Biochemist: How does a nanobody grip a patch of strands and loops where acidic side chains lie among polar and greasy ones? The target is an Activator of Hsp90 ATPase homologue 1/2-like C-terminal domain-containing protein from Legionella.

Target sequence: MSTISHDRIINASCATVFKALTTAQGLRSWFTRQIQGSGQLGTDWILSFEDHPSFDWKIVSIDNEKSVIWKCIEGPGHSQGTEARFQLKASSNSQCTLTISHQGWNKDDPKFARCVDIWRTLMQHLQVYCETGIASPVYH

Starting nanobody: QVQLVESGGALVQPGGSLRLSCAASGFSISNAAARWYRQAPGKEREWVAGMMGEIAFKSYEDSVKGRFTISRDDARNTVYLQMNSLKPEDTAVYYCNVFVDGRYWGQGTQVTVSS

Predicted starting complex, target first:
């Protein structure tokens, strides 16, 4: 099993980062405009793309301003059953270290390397949104 | 109590048209996201078309684009798939999937395209 891992120091509070990860408005600001869901534990994020298959997640864990875990219900390659784990550690009231770990990949999955690059790009856009308030989702 | 029922599958000649229905009961499809999938014999289930509930957005798999249209009628609590210019490779069991505060599936309806 393989894991995609990225760390980022974000010059915003962990409350700001957490809100970006847990609300539809947040996800529409850095991930994709085509998102539906409430962000509540046990519910789904439904992500759609113009010419691509859906990428759906169940919210399986929330620890306020500290962590969020999504379990993939449907996604590219054989990504079903993988988990995206977000961990937040406050350095101050204005700085948050975010770790994303997308775990459970089969190392032979043809989409793994592409998803490594996609997560890197997603984290860049998340950081810009959290630090500036300017929405620039990777997908539209 | 909560139920999705697909209907409208039939045997049809190449070039023909069919309209599939997915009727929901026990919950409202207003603001729900909806998708159609299909599964041909010996193959994995594949996504065909989708629409968002809260945002005006529809999307289609490349092989059906321009031929299939997803829609819904909130008054009838029903999702539709209009299928035009049908081809033998469209032969499959078609499944409706609806997302409101949970994920619901229908039992499927068989579409057969053959001369």
């Amino acid at each position: 099993m393989s894991t995609i891992s990225h760390d980022r120091i974000i010059n915003a509070s962990c409350a700001t980062v957490f809100k970006a990860l847990t609300t539809a408005q947040g996800l529409r600001s850095w991930f994709t405009r085509q998102i539906q869901g409430s962000g509540q534990l046990g519910t789904d994020w439904i992500l759609s793309f113009e010419d691509h298959p859906s990428f759906d997640w169940k919210i399986v864990s929330i620890d306020n301003e500290k962590s969020v875990i999504w379990k993939c219900i449907e996604g590219p390659g054989h990504s079903q059953g993988t988990e995206a784990r977000f961990q937040l550690k406050a350095s101050s009231n204005s700085q948050c270290t975010l770790t994303i770990s997308h775990q459970g990949w089969n190392k032979d999955d043809p989409k793994f390397a592409r998803c490594v690059d996609i997560w890197r790009t997603l984290m860049q856009h998340l950081q810009v949104y959290c630090e500036t308030g300017i929405a620039s989702p990777v997908y539209h | 109590q909560v139920q999705l029922v697909e209907s409208g599958g039939a045997l049809v000649q190449p070039g023909g048209s069919l309209r599939l229905s997915c009727a929901a009961s026990g919950f409202s499809i207003s603001n729900a996201a909806a998708r159609w999938y299909r599964q041909a014999p010996g193959k994995e289930r594949e996504w065909v078309a989708g629409m968002m509930g809260e945002i005006a957005f529809k999307s289609y798999e490349d092989s059906v684009k321009g031929r299939f249209t997803i829609s819904r009628d909130d008054a009838r609590n029903t999702v539709y798939l209009q299928m035009n210019s049908l081809k033998p490779e469209d032969t499959a069991v078609y499944y409706c999937n609806v997302f409101v505060d949970g994920r619901y599936w229908g039992q499927g309806t068989q579409v057969t395209v053959s001369s």

Structural biologist: It has to cover the greasy groups while finding partners for the polar ones it buries. All structures and binding effects here are predictions and may be mistaken. Numbering is sequential along each chain, without an antibody scheme.

Biochemist: The starting design is the first incumbent. What do S28T and A32Y do in its CDR1?

Structural biologist: S28 has no stable contact, and A32 only grazes the target's Q36. The design ranks worse and has no reliable pose. Tyrosine may be too bulky there, though either edit could be responsible.

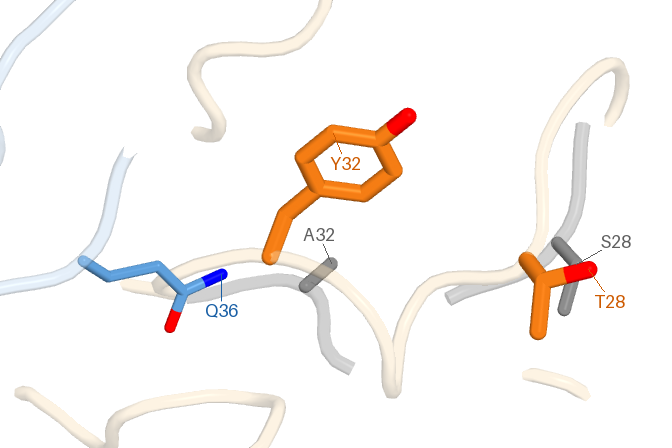
A32Y and S28T near target Q36, overlaid on the earlier pose, with old side chains gray, new ones orange and target residues blue. Throughout, dashed lines are the polar contacts of just the one model drawn; the text counts only contacts that most of the models share.

Biochemist: And N31G in CDR1 with E54V in CDR2?

Structural biologist: Both original residues hydrogen-bond through the backbone to target Q36; E54 also rests against it and forms a salt bridge with target R28. The pair is predicted to be harmless, with no gain, so the incumbent stays. The bridge goes, both hydrogen bonds survive, and binder W47 meets target H52 and P53. Backbone bonding probably explains the tolerance.

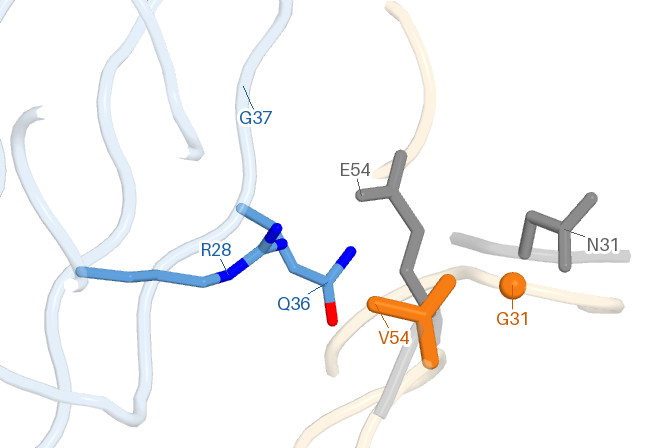
E54V and N31G with target R28, Q36 and G37.

Biochemist: What about F57Q in CDR2 and F99I in CDR3?

Structural biologist: F57 lies across the target's Q34, S48, F49 and E50, while F99 leans on its I46. The predicted effect is negative, and the pose becomes uncertain. Glutamine may be a poor substitute for that broad ring.

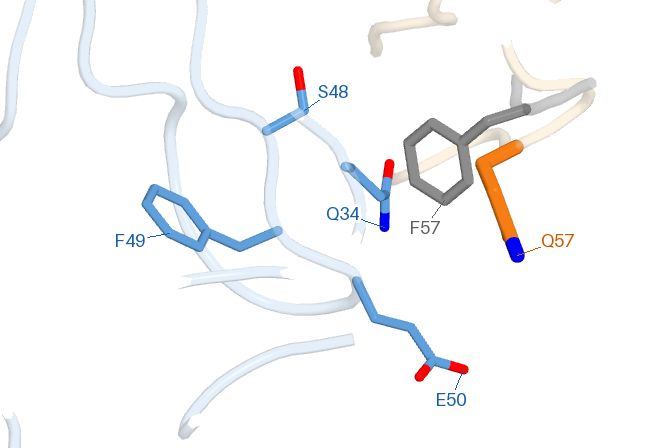
F57Q with target Q34, S48, F49 and E50.

Biochemist: Suppose CDR1 takes A32D and R35K.

Structural biologist: A32 brushes target Q36. R35 hydrogen-bonds to the target's S54 and forms salt bridges with its D56 and E74. This ranks far worse, with no dependable pose. Lysine keeps the charge but lacks arginine's reach and spread of hydrogen-bond donors; the added aspartate may also suit this acidic surface badly.

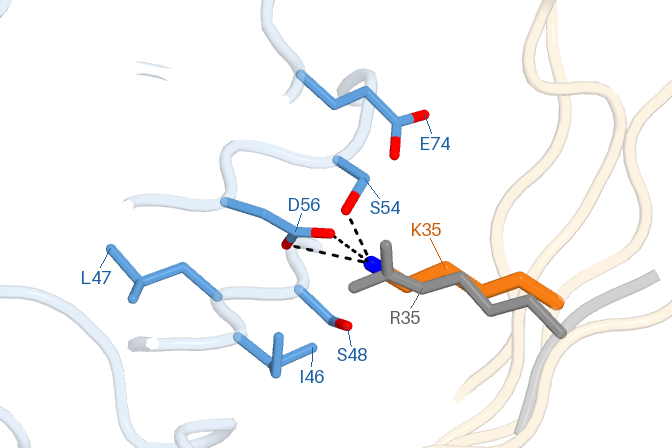
R35K with target S54, D56 and E74.

Biochemist: How does R35M fare alongside I55P?

Structural biologist: R35 has those same polar partners, and I55, in CDR2, touches target R28. The edits are predicted to weaken binding greatly. No clear pose emerges. Methionine cannot pair with carboxylates, and proline might distort the loop.

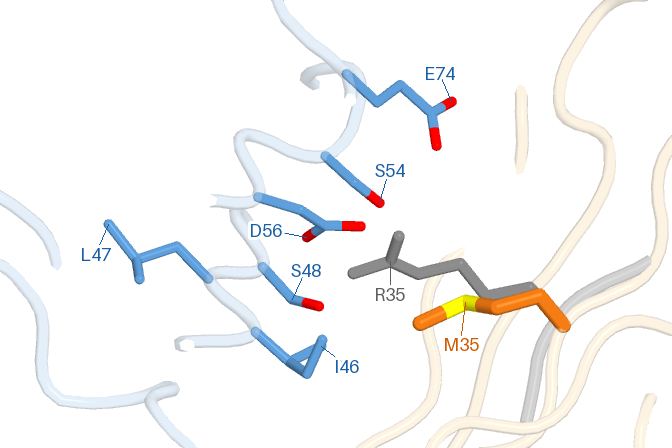
R35M overlaid on the earlier pose, near target S54, D56 and E74.

Biochemist: Take G53S with F99Q.

Structural biologist: G53, in CDR2, makes a backbone hydrogen bond to target Q36, and F99 contacts target I46. The combination is predicted to be harmful, and its placement is unresolved. Perhaps the loop needs glycine's freedom, or I46 prefers a nonpolar neighbour.

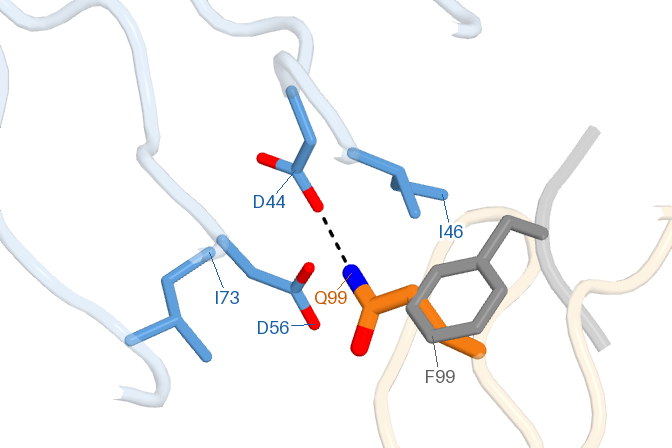
F99Q with target D44, I46, D56 and I73.

Biochemist: What if I55L and F57L put two leucines in CDR2?

Structural biologist: I55 sits against target R28, and F57 covers target Q34 and S48 through E50. The design ranks worse, without a trustworthy pose. Leucine is greasy but not flat, so shape may matter at 57.

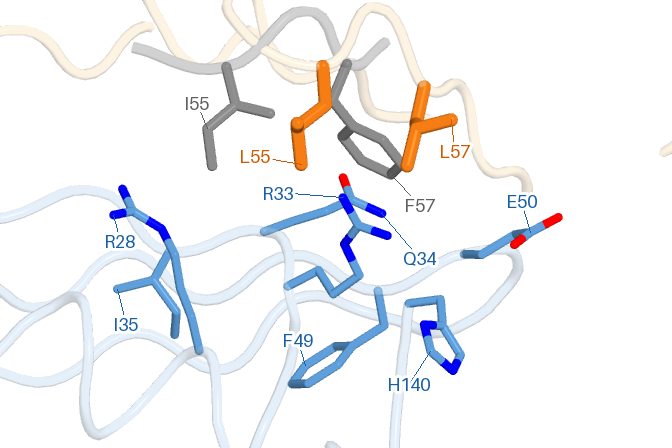
F57L and I55L with target R28, Q34, F49 and E50.

Biochemist: What happens with A33P in CDR1 and F99V?

Structural biologist: A33 only skims the target's Q36 and I46, and F99 presses on I46. The pair ranks better and becomes the incumbent. P33 nestles against both, while V99 just brushes target I46 and D56. Binder M52 gains target I46, and binder W47 gains target H52 and P53, although the R35 bridge to target E74 and the E54 bridge to target R28 go. Proline may improve the fit and stiffen CDR1, but its share cannot be separated from valine's.

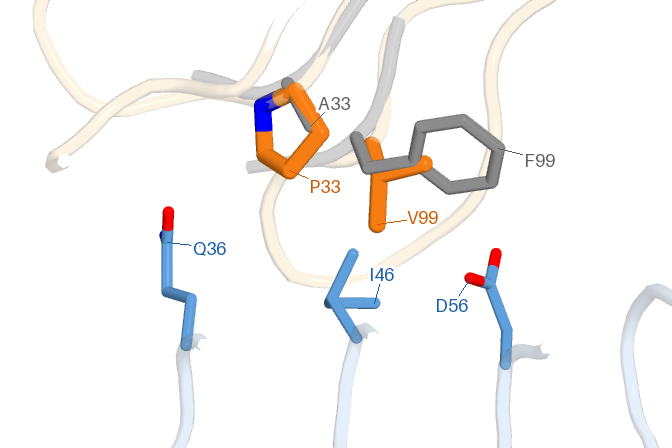
F99V and A33P with target Q36, I46 and D56, the old binder overlaid on the new pose.

Biochemist: On that background, what of M52W and E54T in CDR2?

Structural biologist: M52 touches the target's I35, Q36, I46 and S48; E54 lies against Q36 and bonds to it through the backbone. The predicted effect is strongly negative. W52 trades I46 for target Q34, T54 makes no lasting contact, and binder G53 loses its bond to Q36. New packing by binder V99 and W105 does not compensate. The large ring plausibly pushes the loop off Q36.

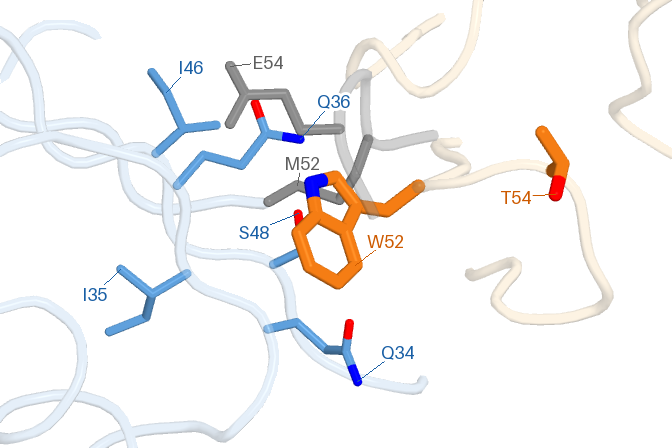
M52W and E54T with target Q34, I35, Q36, I46 and S48.

Biochemist: And I55T with R103Y in CDR3?

Structural biologist: I55 now contacts target I35. R103 forms salt bridges with target D44 and D56 and lies against D56 and I73. The edits are predicted to strengthen binding, and both carry forward. Y103 keeps that packing and hydrogen-bonds to D56, T55 hardly reaches target Q34, and binder M52 loses target I46. Tyrosine may satisfy the acid at less cost in shedding water, though T55 could contribute.

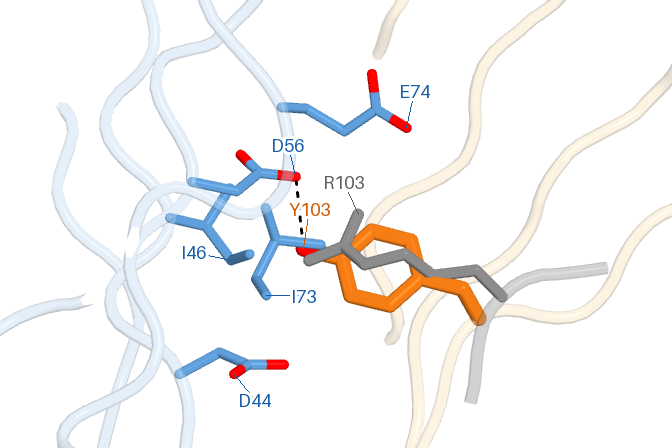
R103Y with target D44, D56 and I73.

Biochemist: How about M52L with V100T in CDR3?

Structural biologist: M52 rests on the target's I35, Q36 and S48, while V100 has no persistent partner. These are predicted to be helpful and join the incumbent. L52 settles against target Q34 and S48, and T100 also stays clear of the target. Compact leucine may fit more neatly, but the contacts do not explain the gain well.

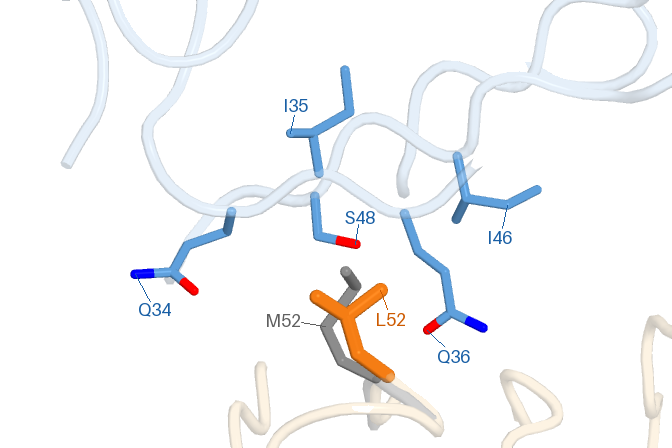
M52L with target Q34, I35, Q36 and S48.

Biochemist: What does the combination L52M and Y103R do?

Structural biologist: L52 touches target Q34 and S48; Y103 bonds to target D56 and covers D56 and I73. The design ranks worse. M52 returns to target I35, Q36 and S48, and R103 regains its bridges to target D44 and D56. Extra salt bridges need not pay, perhaps because water already satisfies these acids.

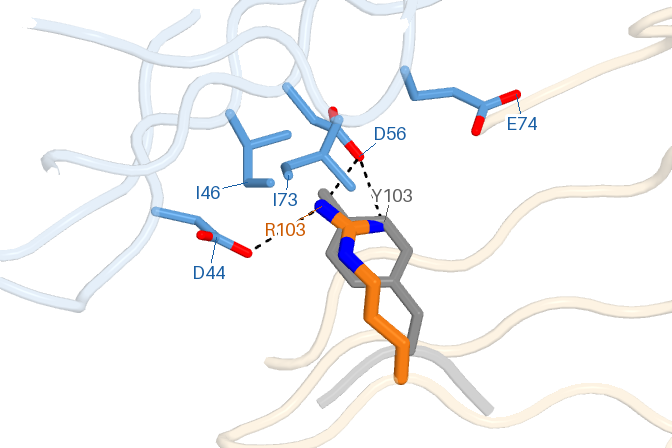
Y103R with target D44, D56 and I73.

Biochemist: Consider L52R with F57L.

Structural biologist: Both original side chains meet target Q34 and S48, with F57 extending to F49 and E50. The pair is predicted to be very harmful, leaving no credible pose. It probably crowds a charge into a snug spot while removing the neighbouring ring.

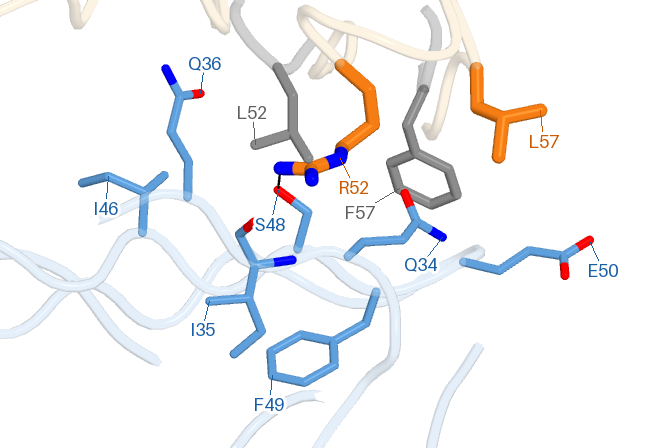
L52R and F57L with target Q34, S48, F49 and E50.

Biochemist: What comes of R35I and Y103H?

Structural biologist: R35 hydrogen-bonds to target S54 and pairs with target D56, which Y103 also bonds to while covering target I73. This ranks far worse, and the binder cannot be placed reliably. D56 may lose both partners, since isoleucine is nonpolar and histidine is shorter than tyrosine.

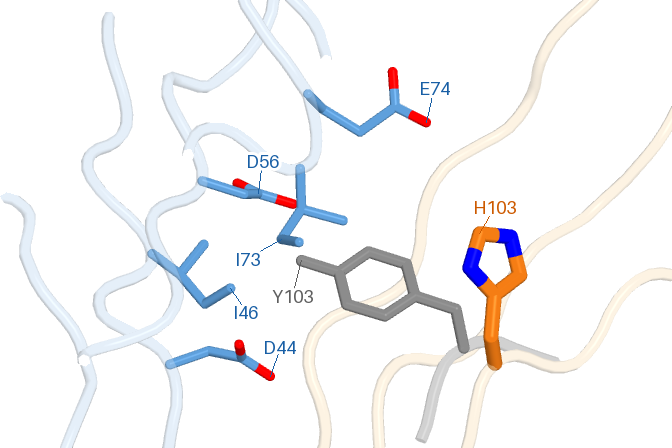
Y103H overlaid on the earlier pose, near target D56 and I73.

Biochemist: And Y103H paired with L52F?

Structural biologist: Y103 engages target D56 and I73, and L52 target Q34 and S48. A large weakening of binding is predicted. H103 keeps the packing but loses the hydrogen bond. F52 adds target I35 and Q36, yet backbone bonds vanish from binder G53 and E54 to Q36, and from binder Y60 to target E50. As with tryptophan, a ring at 52 may displace CDR2.

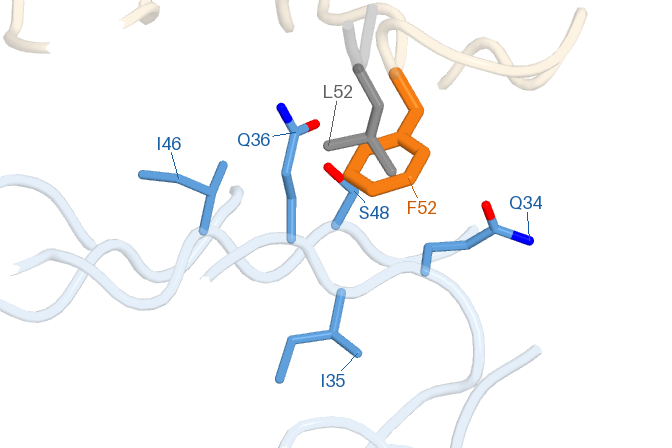
L52F with target Q34, I35, Q36 and S48.

Biochemist: What about G53P and E54N?

Structural biologist: Both original residues bond through the backbone to target Q36, and E54 also leans on it. The predicted effect is sharply negative. P53 merely rests against Q36, and N54 has no settled contact. Hydrogen bonds from binder E44 to target H78 and from binder S59 to the target's F49 backbone also disappear. Proline has no backbone NH and restricts the loop's shape, which may unseat it.

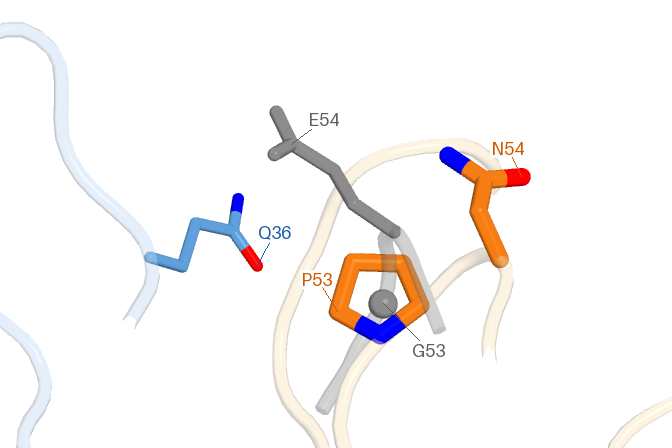
G53P and E54N with target Q36.

Biochemist: Which design comes out best overall?

Structural biologist: The incumbent carrying A33P, M52L, I55T, F99V, V100T and R103Y. It ranks far better than the start, and its predicted interface is confident.

Final sequence: QVQLVESGGALVQPGGSLRLSCAASGFSISNAPARWYRQAPGKEREWVAGMLGETAFKSYEDSVKGRFTISRDDARNTVYLQMNSLKPEDTAVYYCNVVTDGYYWGQGTQVTVSS

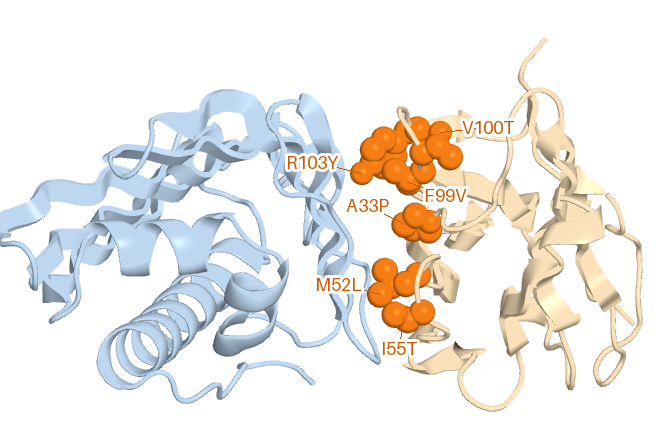
The whole final complex, with the target pale blue, the binder pale orange and side chains that differ from the start as orange spheres.

Biochemist: So what does this target want from a binder?

Structural biologist: Edits come in pairs, so individual preferences are inferences. The predictions favor backbone hydrogen bonds from binder positions 31, 53 and 54 to target Q36, with glycine at 53 and some latitude at 31 and 54. They favor proline at 33 against target Q36 and I46, leucine at 52, and phenylalanine at 57 across target Q34 and S48 through E50. Target D56 is best served by arginine at 35 and tyrosine at 103, whose ring also covers target I73. Binder E44, W47, S59 and Y60 complete the interface along the target's loops.

The predictions argue against replacing binder R35, G53 or F57, against rings or arginine at 52, and against histidine at 103. Side chains that fit while preserving the backbone bonds appear more valuable than added bulk or extra salt bridges.